Client: The target is the Suppressor of fused domain protein from Gammaproteobacteria.

Target sequence: MRIIEHAEKHLGAIRQGWKDNESDLGLQVVSFLDCPCETVSTFITLGMSGEALKINETKKVRQELVLSVYSMEIPNLIVSCLMSVCEAIIARGKAALRGEVLPLTDELADRLGFDAVYCTMPVFFDDEFCTYEESSPSTVMVWILPIFESEANYIDANGWESFEDLLEEKDPHLCSLKRDPVA

Starting minibinder: FEEFELTDEKRAYLERVAGPPLRTEEDGETLEESRRIVREDVFGISPENPRRLKKGAIHSPEEARAYLAEVL

The two are predicted to dock like this:
């Protein structure tokens, strides 16, 4: 099973795609409508997994990014956001781990209305979706959750575990790009 | 970025070139080891750090529509 078939098994048929003809990385983004449910669209990267990324000195993993947003809120630059984060991870050569915060560029943050992304498990989907095991090393699907500067500061001060406790407690609309910060 | 619809031809191309290298017998890492690395090292799941968010963290379509009508 190829990674596209893996994604479609869990997310449904690909709705639309985007590619960057001007980059050597060959990155693409594909979208899924009504995924995981009506009102939500999900975007994933394809091609980031061409690079094996370091977890530490002895362990590596391949990754693709996942971003879920309310379909009525999809900004024009959502694909640019995914591409920018993907490029940053590839450039640093280190895997995105649960708990990590990756800042957006000032331009993207200003135009998108959120400031960073928080990396975690794509909990909206089945556990089987999270890992594509036909690759070596395995390819992990990492959810990048849009967050605000106040939340990024909270994570830096209190740890990502406390941040996830707040998310669970306050139960915000995580697919909204205009939600109130939880911190 | 160039927008495209997913034709049969484009799908076939993506399946050939966008995917990561397939696992071979030459890889020394077992599937059991790979699963542990993902669970423990990438996602940090342990008795001390359980999965906190779950599928229920996504709001129902009805709740989402009510929210969006208020916000948008």
């Amino acid at each position: 099973m190829r990674i596209i078939e893996h994604a479609e098994k869990h997310l449904g048929a690909i709705r639309q795609g985007w590619k960057d003809n001007e980059s050597d990385l060959g990155l693409q983004v594909v979208s899924f409508l009504d995924c995981p449910c009506e009102t939500v669209s999900t975007f994933i990267t394809l091609g980031m997994s061409g690079e094996a990324l370091k977890i530490n000195e002895t362990k590596k993993v391949r990754q693709e990014l996942v971003l879920s947003v309310y379909s009525m809120e999809i900004p024009n630059l959502i694909v640019s956001c995914l591409m920018s984060v993907c490029e940053a991870i590839i450039a640093r050569g280190k895997a995105a781990l649960r708990g990590e915060v990756l800042p957006l560029t000032d331009e993207l943050a200003d135009r998108l209305g959120f400031d960073a992304v928080y990396c975690t498990m794509p909990v909206f989907f089945d556990d089987e979706f999270c890992t594509y095991e036909e690759s070596s090393p395995s390819t992990v699907m990492v959810w990048i959750l849009p967050i605000f500067e106040s939340e990024a500061n909270y994570i830096d001060a209190n740890g990502w575990e406390s941040f996830e406790d707040l998310l669970e407690e306050k139960d915000p609309h995580l697919c909204s790009l205009k939600r109130d910060p939880v911190a | 970025f160039e927008e495209f619809e997913l034709t049969d031809e484009k799908r076939a191309y993506l399946e050939r070139v966008a995917g990561p290298p397939l696992r071979t017998e030459e890889d020394g890492e077992t599937l059991e080891e790979s699963r542990r690395i993902v669970r423990e090292d990438v996602f940090g799941i342990s008795p001390e750090n359980p999965r906190r968010l779950k599928k229920g963290a996504i709001h129902s379509p009805e709740e989402a529509r009510a929210y969006l009508a208020e916000v948008l």

Nothing here is measured; all structures and effects on binding are a model's predictions.

The first mutant changes binder glutamate 3 to isoleucine, phenylalanine 4 to tyrosine and leucine 22 to isoleucine. Worth it?

Consultant: Not for binding; little change is expected. Tyr4 adds a hydrogen bond to target Gln28, but Ile3 gives up one to target Gln16, so the two may cancel. Ile22 touches target Glu134, as leucine does. The starting sequence remains the working design.

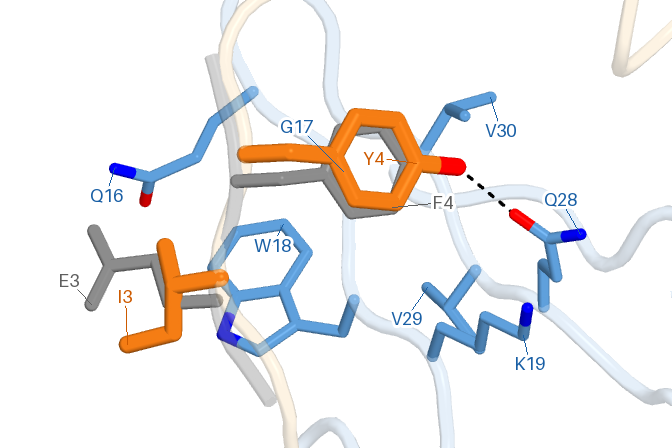
Phenylalanine 4 to tyrosine and glutamate 3 to isoleucine near target Gln16, Trp18 and Gln28, with old side chains gray, new ones orange and target residues blue. Only one of the repeated predictions is pictured each time, with dashes for its possible hydrogen bonds; the discussion ignores those that don't recur across predictions.

Client: Does phenylalanine 4 to tyrosine with tyrosine 13 to glutamate improve complementarity?

Consultant: Yes, predicted binding improves. Binder Tyr13 only grazes target Gln28, whereas Glu13 forms a salt bridge with target Lys19. Tyr4 keeps its ring against target Gly17, Trp18 and Lys19 and again hydrogen-bonds to Gln28. Either new polar pairing may contribute, and this mutant becomes the working design.

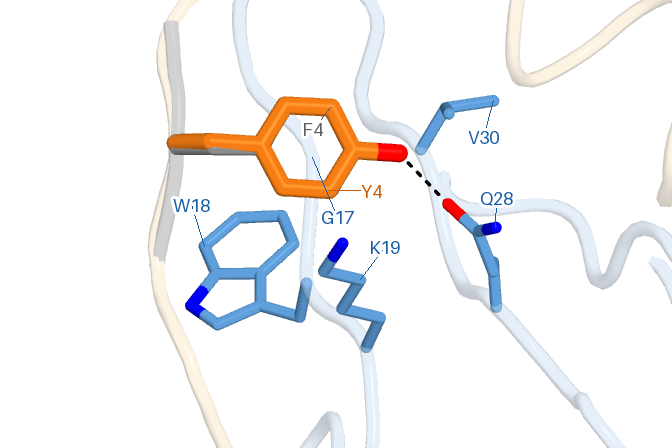
Phenylalanine 4 to tyrosine, with target Gly17, Trp18, Lys19 and Gln28.

Client: Do glutamate 2 to leucine and glutamate 3 to aspartate impair binding?

Consultant: No, predicted binding is left about intact. Leu2 loses a hydrogen bond to target Asn21 but keeps the backbone pairing with target Lys19, and Asp3 still bonds to target Gln16. That pairing may matter more than these side chains. Neither substitution is kept.

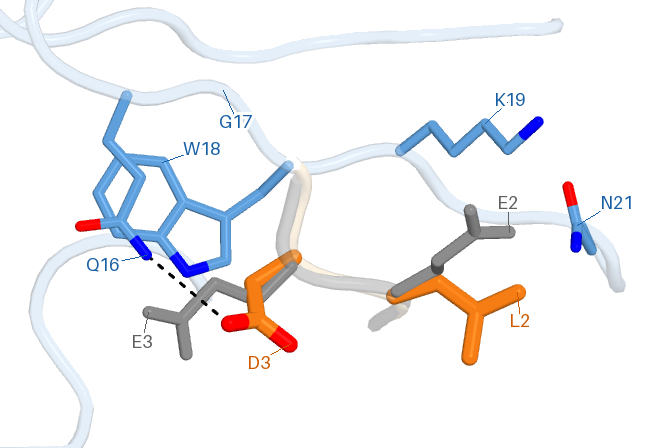
Glutamate 2 to leucine and glutamate 3 to aspartate, with target Gln16, Lys19 and Asn21.

Client: How would you classify leucine 14 to tyrosine with alanine 64 to leucine?

Consultant: Strongly affinity-reducing, by prediction, so both are discarded. In the binder's first helix, Tyr14 keeps target Ile4 and Leu46 but trades Gln28 for Ile3. In the third, Leu64 keeps target Tyr70 and loses Thr39. The bulkier residues may fit poorly, though their effects can't be separated.

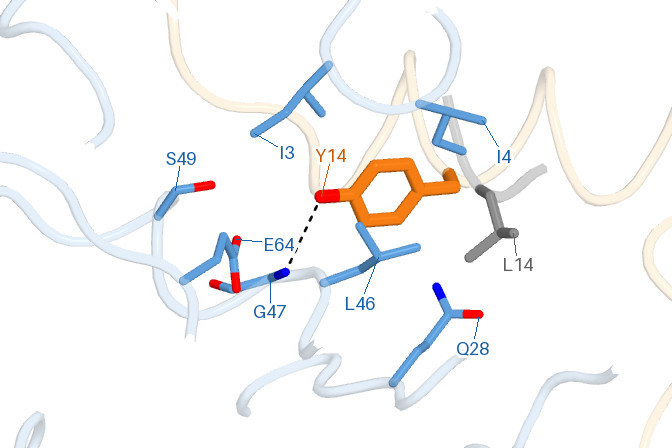
Leucine 14 to tyrosine, with target Ile3, Ile4, Gln28 and Leu46.

Client: What are tyrosine 4 to valine and proline 61 to lysine likely to do?

Consultant: Likely diminish binding greatly, the model says. Val4 retains the backbone bond to target Gly17 but loses the ring's packing and the bond to target Gln28. Lys61 gains a salt bridge with target Glu38 while leaving Cys37. The missing ring is a plausible cause, though proline may also steady the third helix. The working design stands.

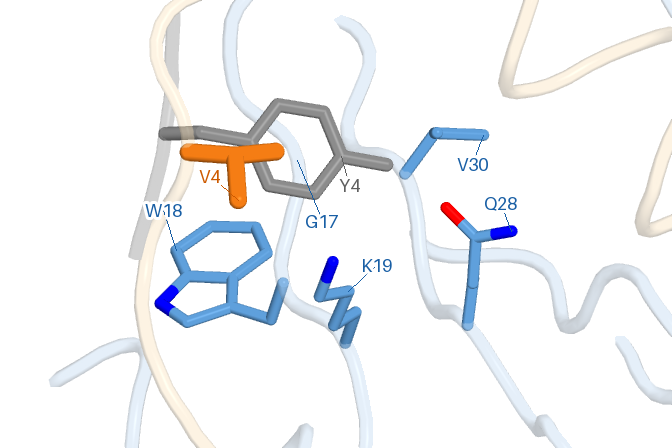
Tyrosine 4 to valine, with target Gly17, Trp18, Lys19 and Gln28.

Client: I'm thinking about glutamate 3 to lysine and arginine 11 to lysine. Worth it?

Consultant: Not for binding; no real change is expected, and neither is kept. Lys3 lies against target Gln16 and Trp18 without glutamate's hydrogen bond. Lys11 preserves the salt bridge with target Glu8, suggesting that either positive side chain serves.

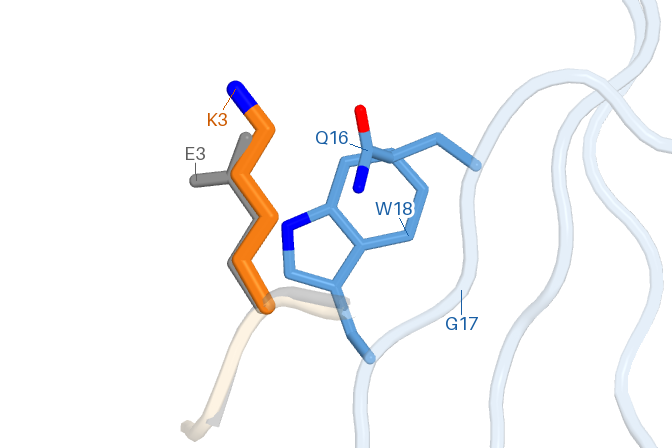
Glutamate 3 to lysine, with target Gln16 and Trp18.

Client: Do lysine 10 to glutamate, phenylalanine 43 to tyrosine and alanine 57 to serine improve complementarity?

Consultant: Yes, modelled binding improves. Glu10 replaces a like-charge encounter with target Lys19 by a salt bridge. Tyr43, in the second helix, stays against target Met121 and Val140 and adds hydrogen bonds to the backbone of Cys130 and Met141, polar partners that a phenylalanine ring cannot use. Ser57, like alanine, hardly reaches the target. No substitution is isolated, and all three enter the working design.

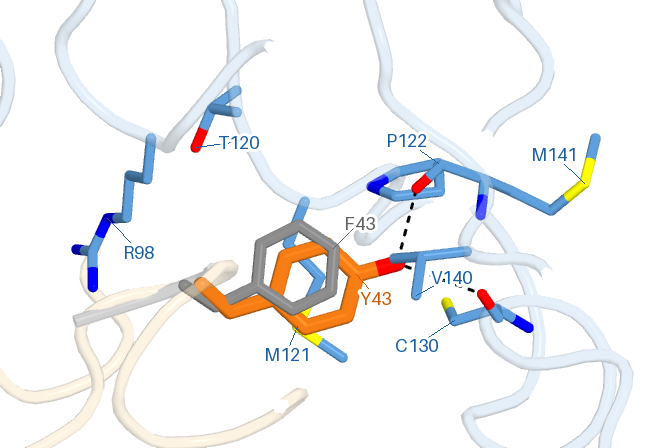
Phenylalanine 43 to tyrosine, with target Met121, Cys130, Val140 and Met141.

Client: Do glycine 19 to aspartate and alanine 64 to isoleucine impair binding?

Consultant: No, they are predicted to improve it, and both are carried forward. Asp19, in a loop, has no stable target partner, and Ile64 keeps target Tyr70 while losing Thr39. Elsewhere, binder Leu14 gains target Val30 and binder His59 settles against target Asp171. The substituted residues' own contacts don't explain the gain.

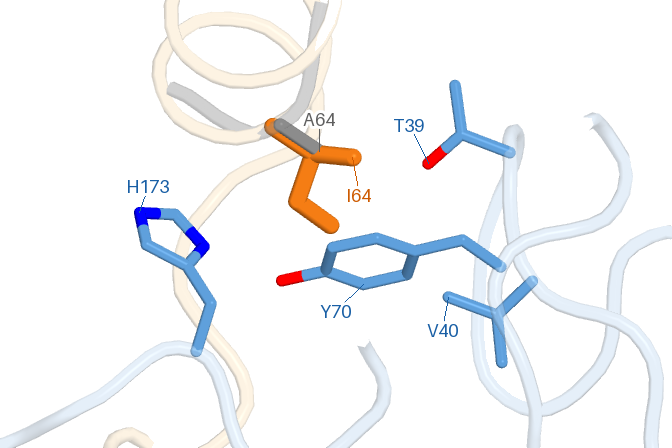
Alanine 64 to isoleucine, with target Thr39 and Tyr70.

Client: Classify the mutant with arginine 23 to phenylalanine and valine 42 to isoleucine.

Consultant: Affinity-reducing in the model, so it is set aside. Phe23 cannot make arginine's side-chain hydrogen bonds to the target loop at Glu133, Ser135 and Ser138. Ile42, although larger than valine, loses target Leu97 and Val140, perhaps through poorer fit. Either loss could matter.

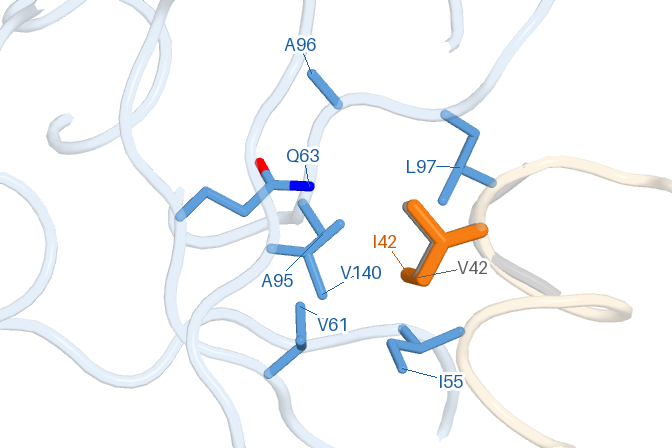
Valine 42 to isoleucine, with target Ile55, Val61, Leu97 and Val140.

Client: What's glutamate 3 to lysine with leucine 14 to alanine likely to do?

Consultant: A large fall in binding is predicted. Binder Leu14 nestles among target Ile4, Gln28, Val30 and Leu46, a mostly hydrophobic patch that alanine scarcely reaches. Lys3 keeps its packing and appears in an earlier neutral mutant, so I suspect the lost leucine. The working design is unchanged.

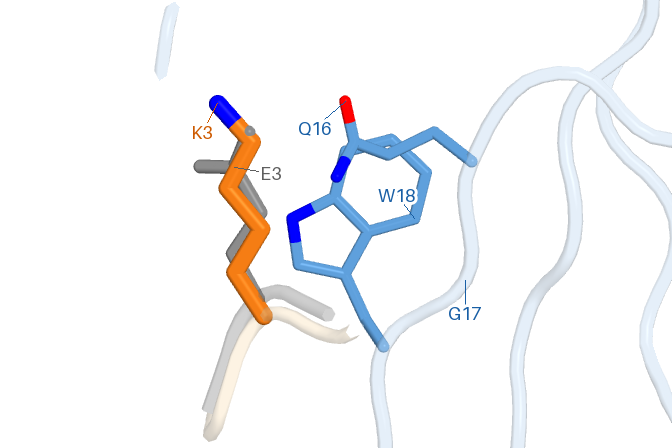
Glutamate 3 to lysine, with target Gln16, Gly17 and Trp18.

Client: Are arginine 11 to methionine and glutamate 15 to lysine worth making?

Consultant: Probably not; binding is predicted to fall. Met11 touches target Ile14 but gives up the salt bridge with Glu8. Lys15 removes a like-charge pairing with target Glu5, yet loses the bridge with Arg2. The two bridges seem worth more than what replaces them, and neither substitution stays.

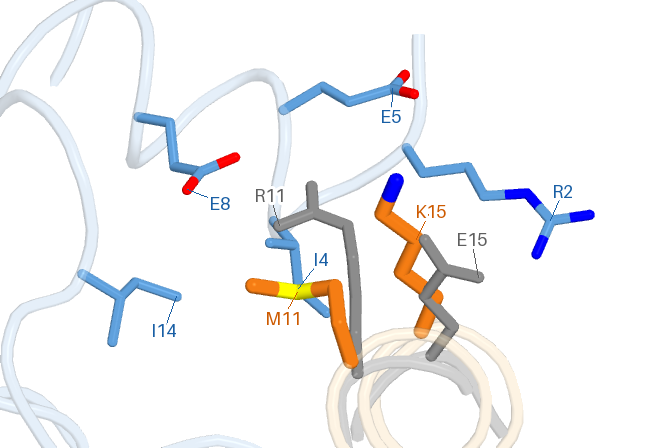
Glutamate 15 to lysine and arginine 11 to methionine, with target Arg2, Glu5, Glu8 and Ile14.

Client: Do phenylalanine 1 to isoleucine and alanine 18 to leucine improve the fit?

Consultant: No, computed binding worsens, so both are dropped. Ile1 exchanges target Lys19 and Asp20 for Trp18 and Val79, while Leu18 adds target Gln28. Binder Glu13 loses its salt bridge and binder Leu14 loses target Val30, so the new shapes may unsettle their neighbours.

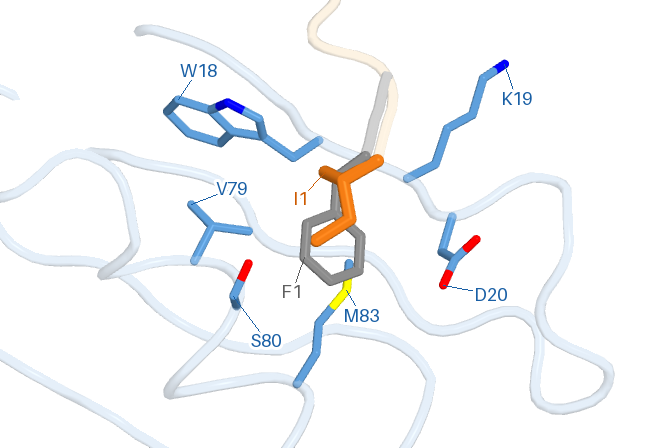
Phenylalanine 1 to isoleucine, with target Trp18, Lys19, Val79 and Met83.

Client: Does glutamate 13 to glutamine with leucine 14 to methionine impair binding?

Consultant: Yes, predicted binding is impaired. Gln13 offers target Lys19 a hydrogen bond in place of a salt bridge. Met14 stays in the hydrophobic patch, swapping target Gln28 for Ile14. Lost charge or methionine's flexibility could be responsible. The working design stands.

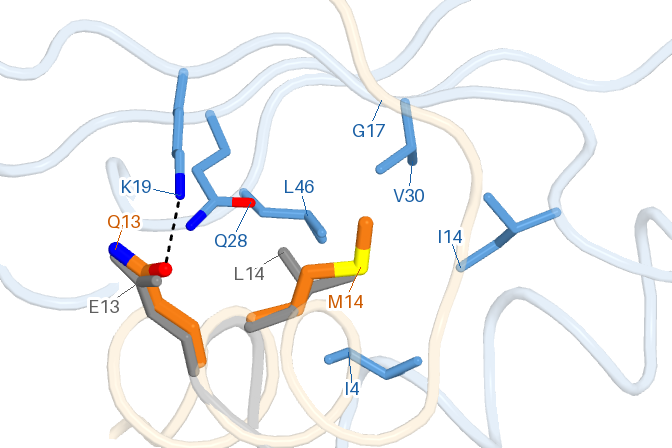
Leucine 14 to methionine and glutamate 13 to glutamine, with target Ile4, Lys19, Val30 and Leu46.

Client: Is isoleucine 58 to lysine with isoleucine 64 to alanine enhancing, reducing or neutral?

Consultant: Affinity-reducing, as modelled, and not kept. Binder Ile58 sits among target Pro36, Val40, Phe124 and Cys175; lysine leaves that nonpolar site for Glu168 and Asp171. Its new salt bridge may not repay the lost burial. Ala64 regains target Thr39, but this reversion could also contribute.

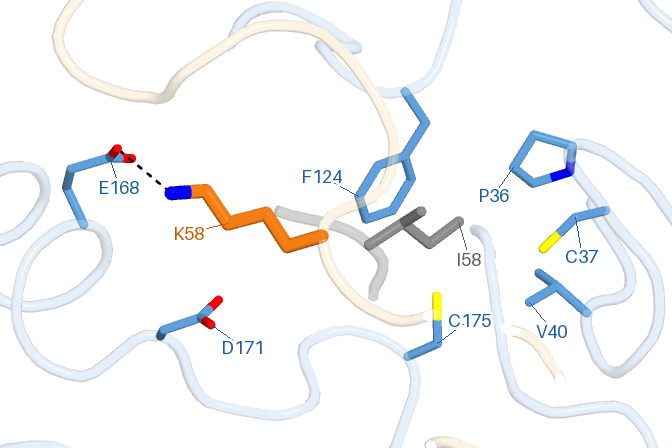
Isoleucine 58 to lysine, with target Pro36, Phe124, Glu168 and Cys175.

Client: What are lysine 55 to methionine and histidine 59 to leucine likely to do?

Consultant: They are expected to diminish binding sharply. Met55 loses the salt bridge with target Asp126 and moves to Leu167 and Glu168. Leu59 still touches target His173 but lacks histidine's hydrogen bonds to Asp171 and Pro172. This binder loop seems to need its polar anchors, which the working design retains.

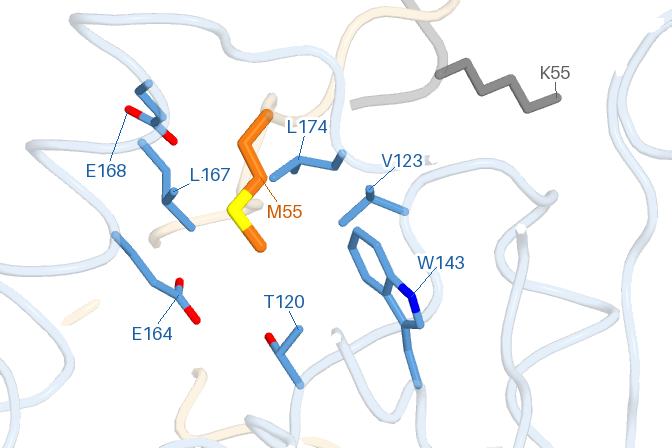
Lysine 55 to methionine, with target Val123, Leu167 and Glu168 and the old binder overlaid on the new pose.

Client: How about aspartate 27 to asparagine, lysine 55 to isoleucine and leucine 72 to phenylalanine? Worth it?

Consultant: Probably not; weaker binding is predicted, and none is adopted. Asn27 preserves the hydrogen bond to target Ser136, and Phe72 shifts from target Met72 to Glu73 and Lys178. Ile55 gains hydrophobic contacts with target Val123, Trp143 and Leu174, but the Asp126 bridge is again lost, a possible common cause.

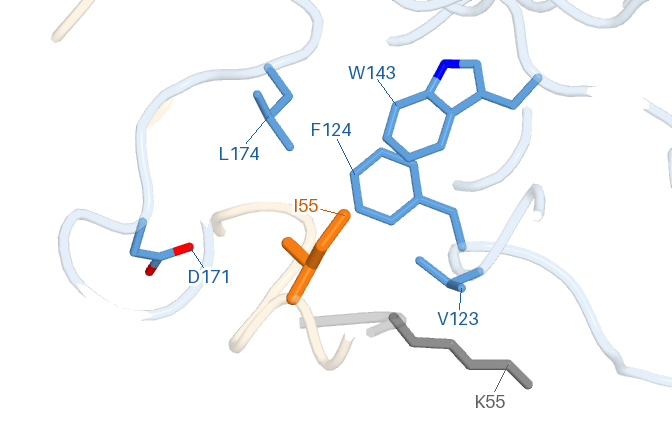
Lysine 55 to isoleucine, with target Val123, Phe124, Trp143 and Leu174 and the old binder overlaid on the new pose.

Client: Do aspartate 27 to tyrosine and arginine 52 to serine improve complementarity?

Consultant: No, predicted binding worsens. Tyr27 loses the bond to target Ser136 and finds no lasting partner. Binder Arg52 lies along the acidic target residues Glu161, Glu164, Asp165 and Glu168; short, neutral serine reaches only Glu164 and Asp165, without a salt bridge. Both losses are plausible causes, and neither substitution is kept.

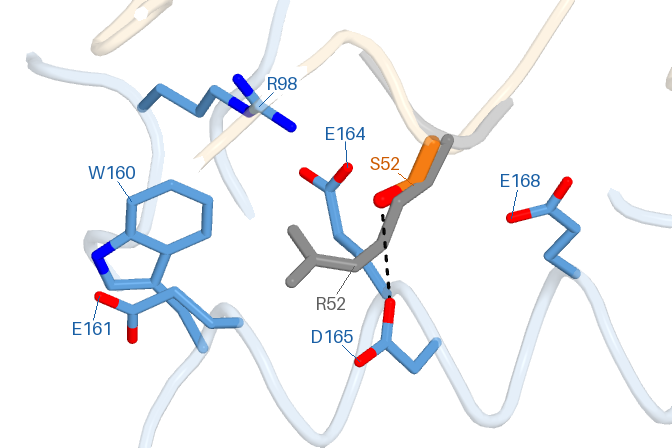
Arginine 52 to serine, with target Glu161, Glu164, Asp165 and Glu168.

Client: Do glutamate 10 to methionine and glutamate 15 to leucine impair binding?

Consultant: No, it is expected to stay about the same. Met10 rests on target Lys19, and Leu15 on target Arg2 and Ile4. Both lose salt bridges, but binder Asp19 now pairs with target Arg2, and the like charge near target Glu5 is gone, which may compensate. The working design is unchanged.

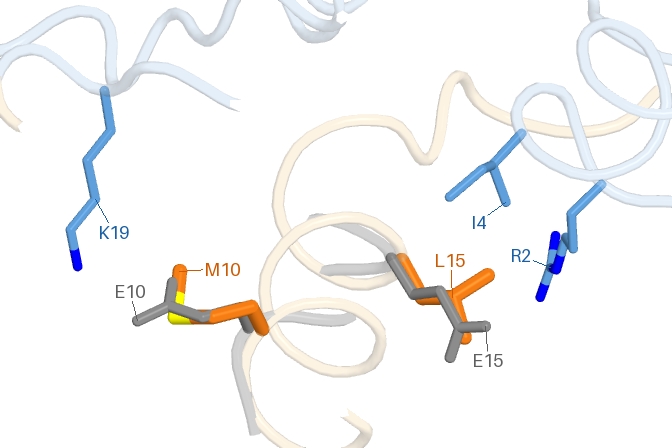
Glutamate 15 to leucine and glutamate 10 to methionine, with target Arg2, Ile4 and Lys19.

Client: Which design is best overall?

Consultant: The eighth mutant, predicted to bind far better than the start, with a confidently modelled interface. It carries phenylalanine 4 to tyrosine, lysine 10 to glutamate, tyrosine 13 to glutamate, glycine 19 to aspartate, phenylalanine 43 to tyrosine, alanine 57 to serine and alanine 64 to isoleucine.

Final sequence: FEEYELTDEERAELERVADPPLRTEEDGETLEESRRIVREDVYGISPENPRRLKKGSIHSPEEIRAYLAEVL

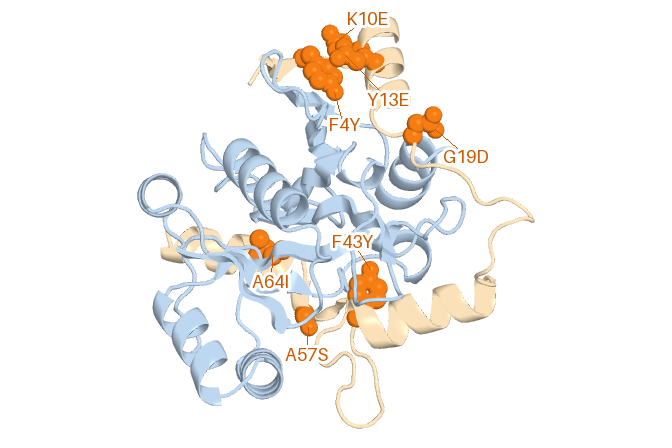
The whole final complex, with the target pale blue, the binder pale orange and side chains that differ from the start as orange spheres.

Client: So what does this target want from a binder?

Consultant: Every mutant combines substitutions, so single-position lessons are inferences. The predictions favor well-fitted nonpolar anchors: binder Leu14 against target Ile4, Val30 and Leu46, Val42 against target Ile55 and Leu97, and Ile58 against target Pro36 and Phe124. They favor tyrosines at binder positions 4 and 43, where a packed ring can also hydrogen-bond. Isoleucine at 64 accompanies a gain, for unclear reasons.

They also favor matched polar groups: an acid near target Lys19, as at binder position 13, and positive side chains at 11, 52 and 55, facing target Glu8, Asp165 and Asp126 respectively. Binder Arg23 and His59 supply hydrogen bonds to target loops.

Binder positions 2, 3 and 22 look tolerant, and methionine at 10 with leucine at 15 is accepted. The predictions argue against removing the ring at 4, shrinking or enlarging Leu14, putting a charge at 58, or exchanging the polar anchors at 23, 55 and 59 for hydrophobic side chains.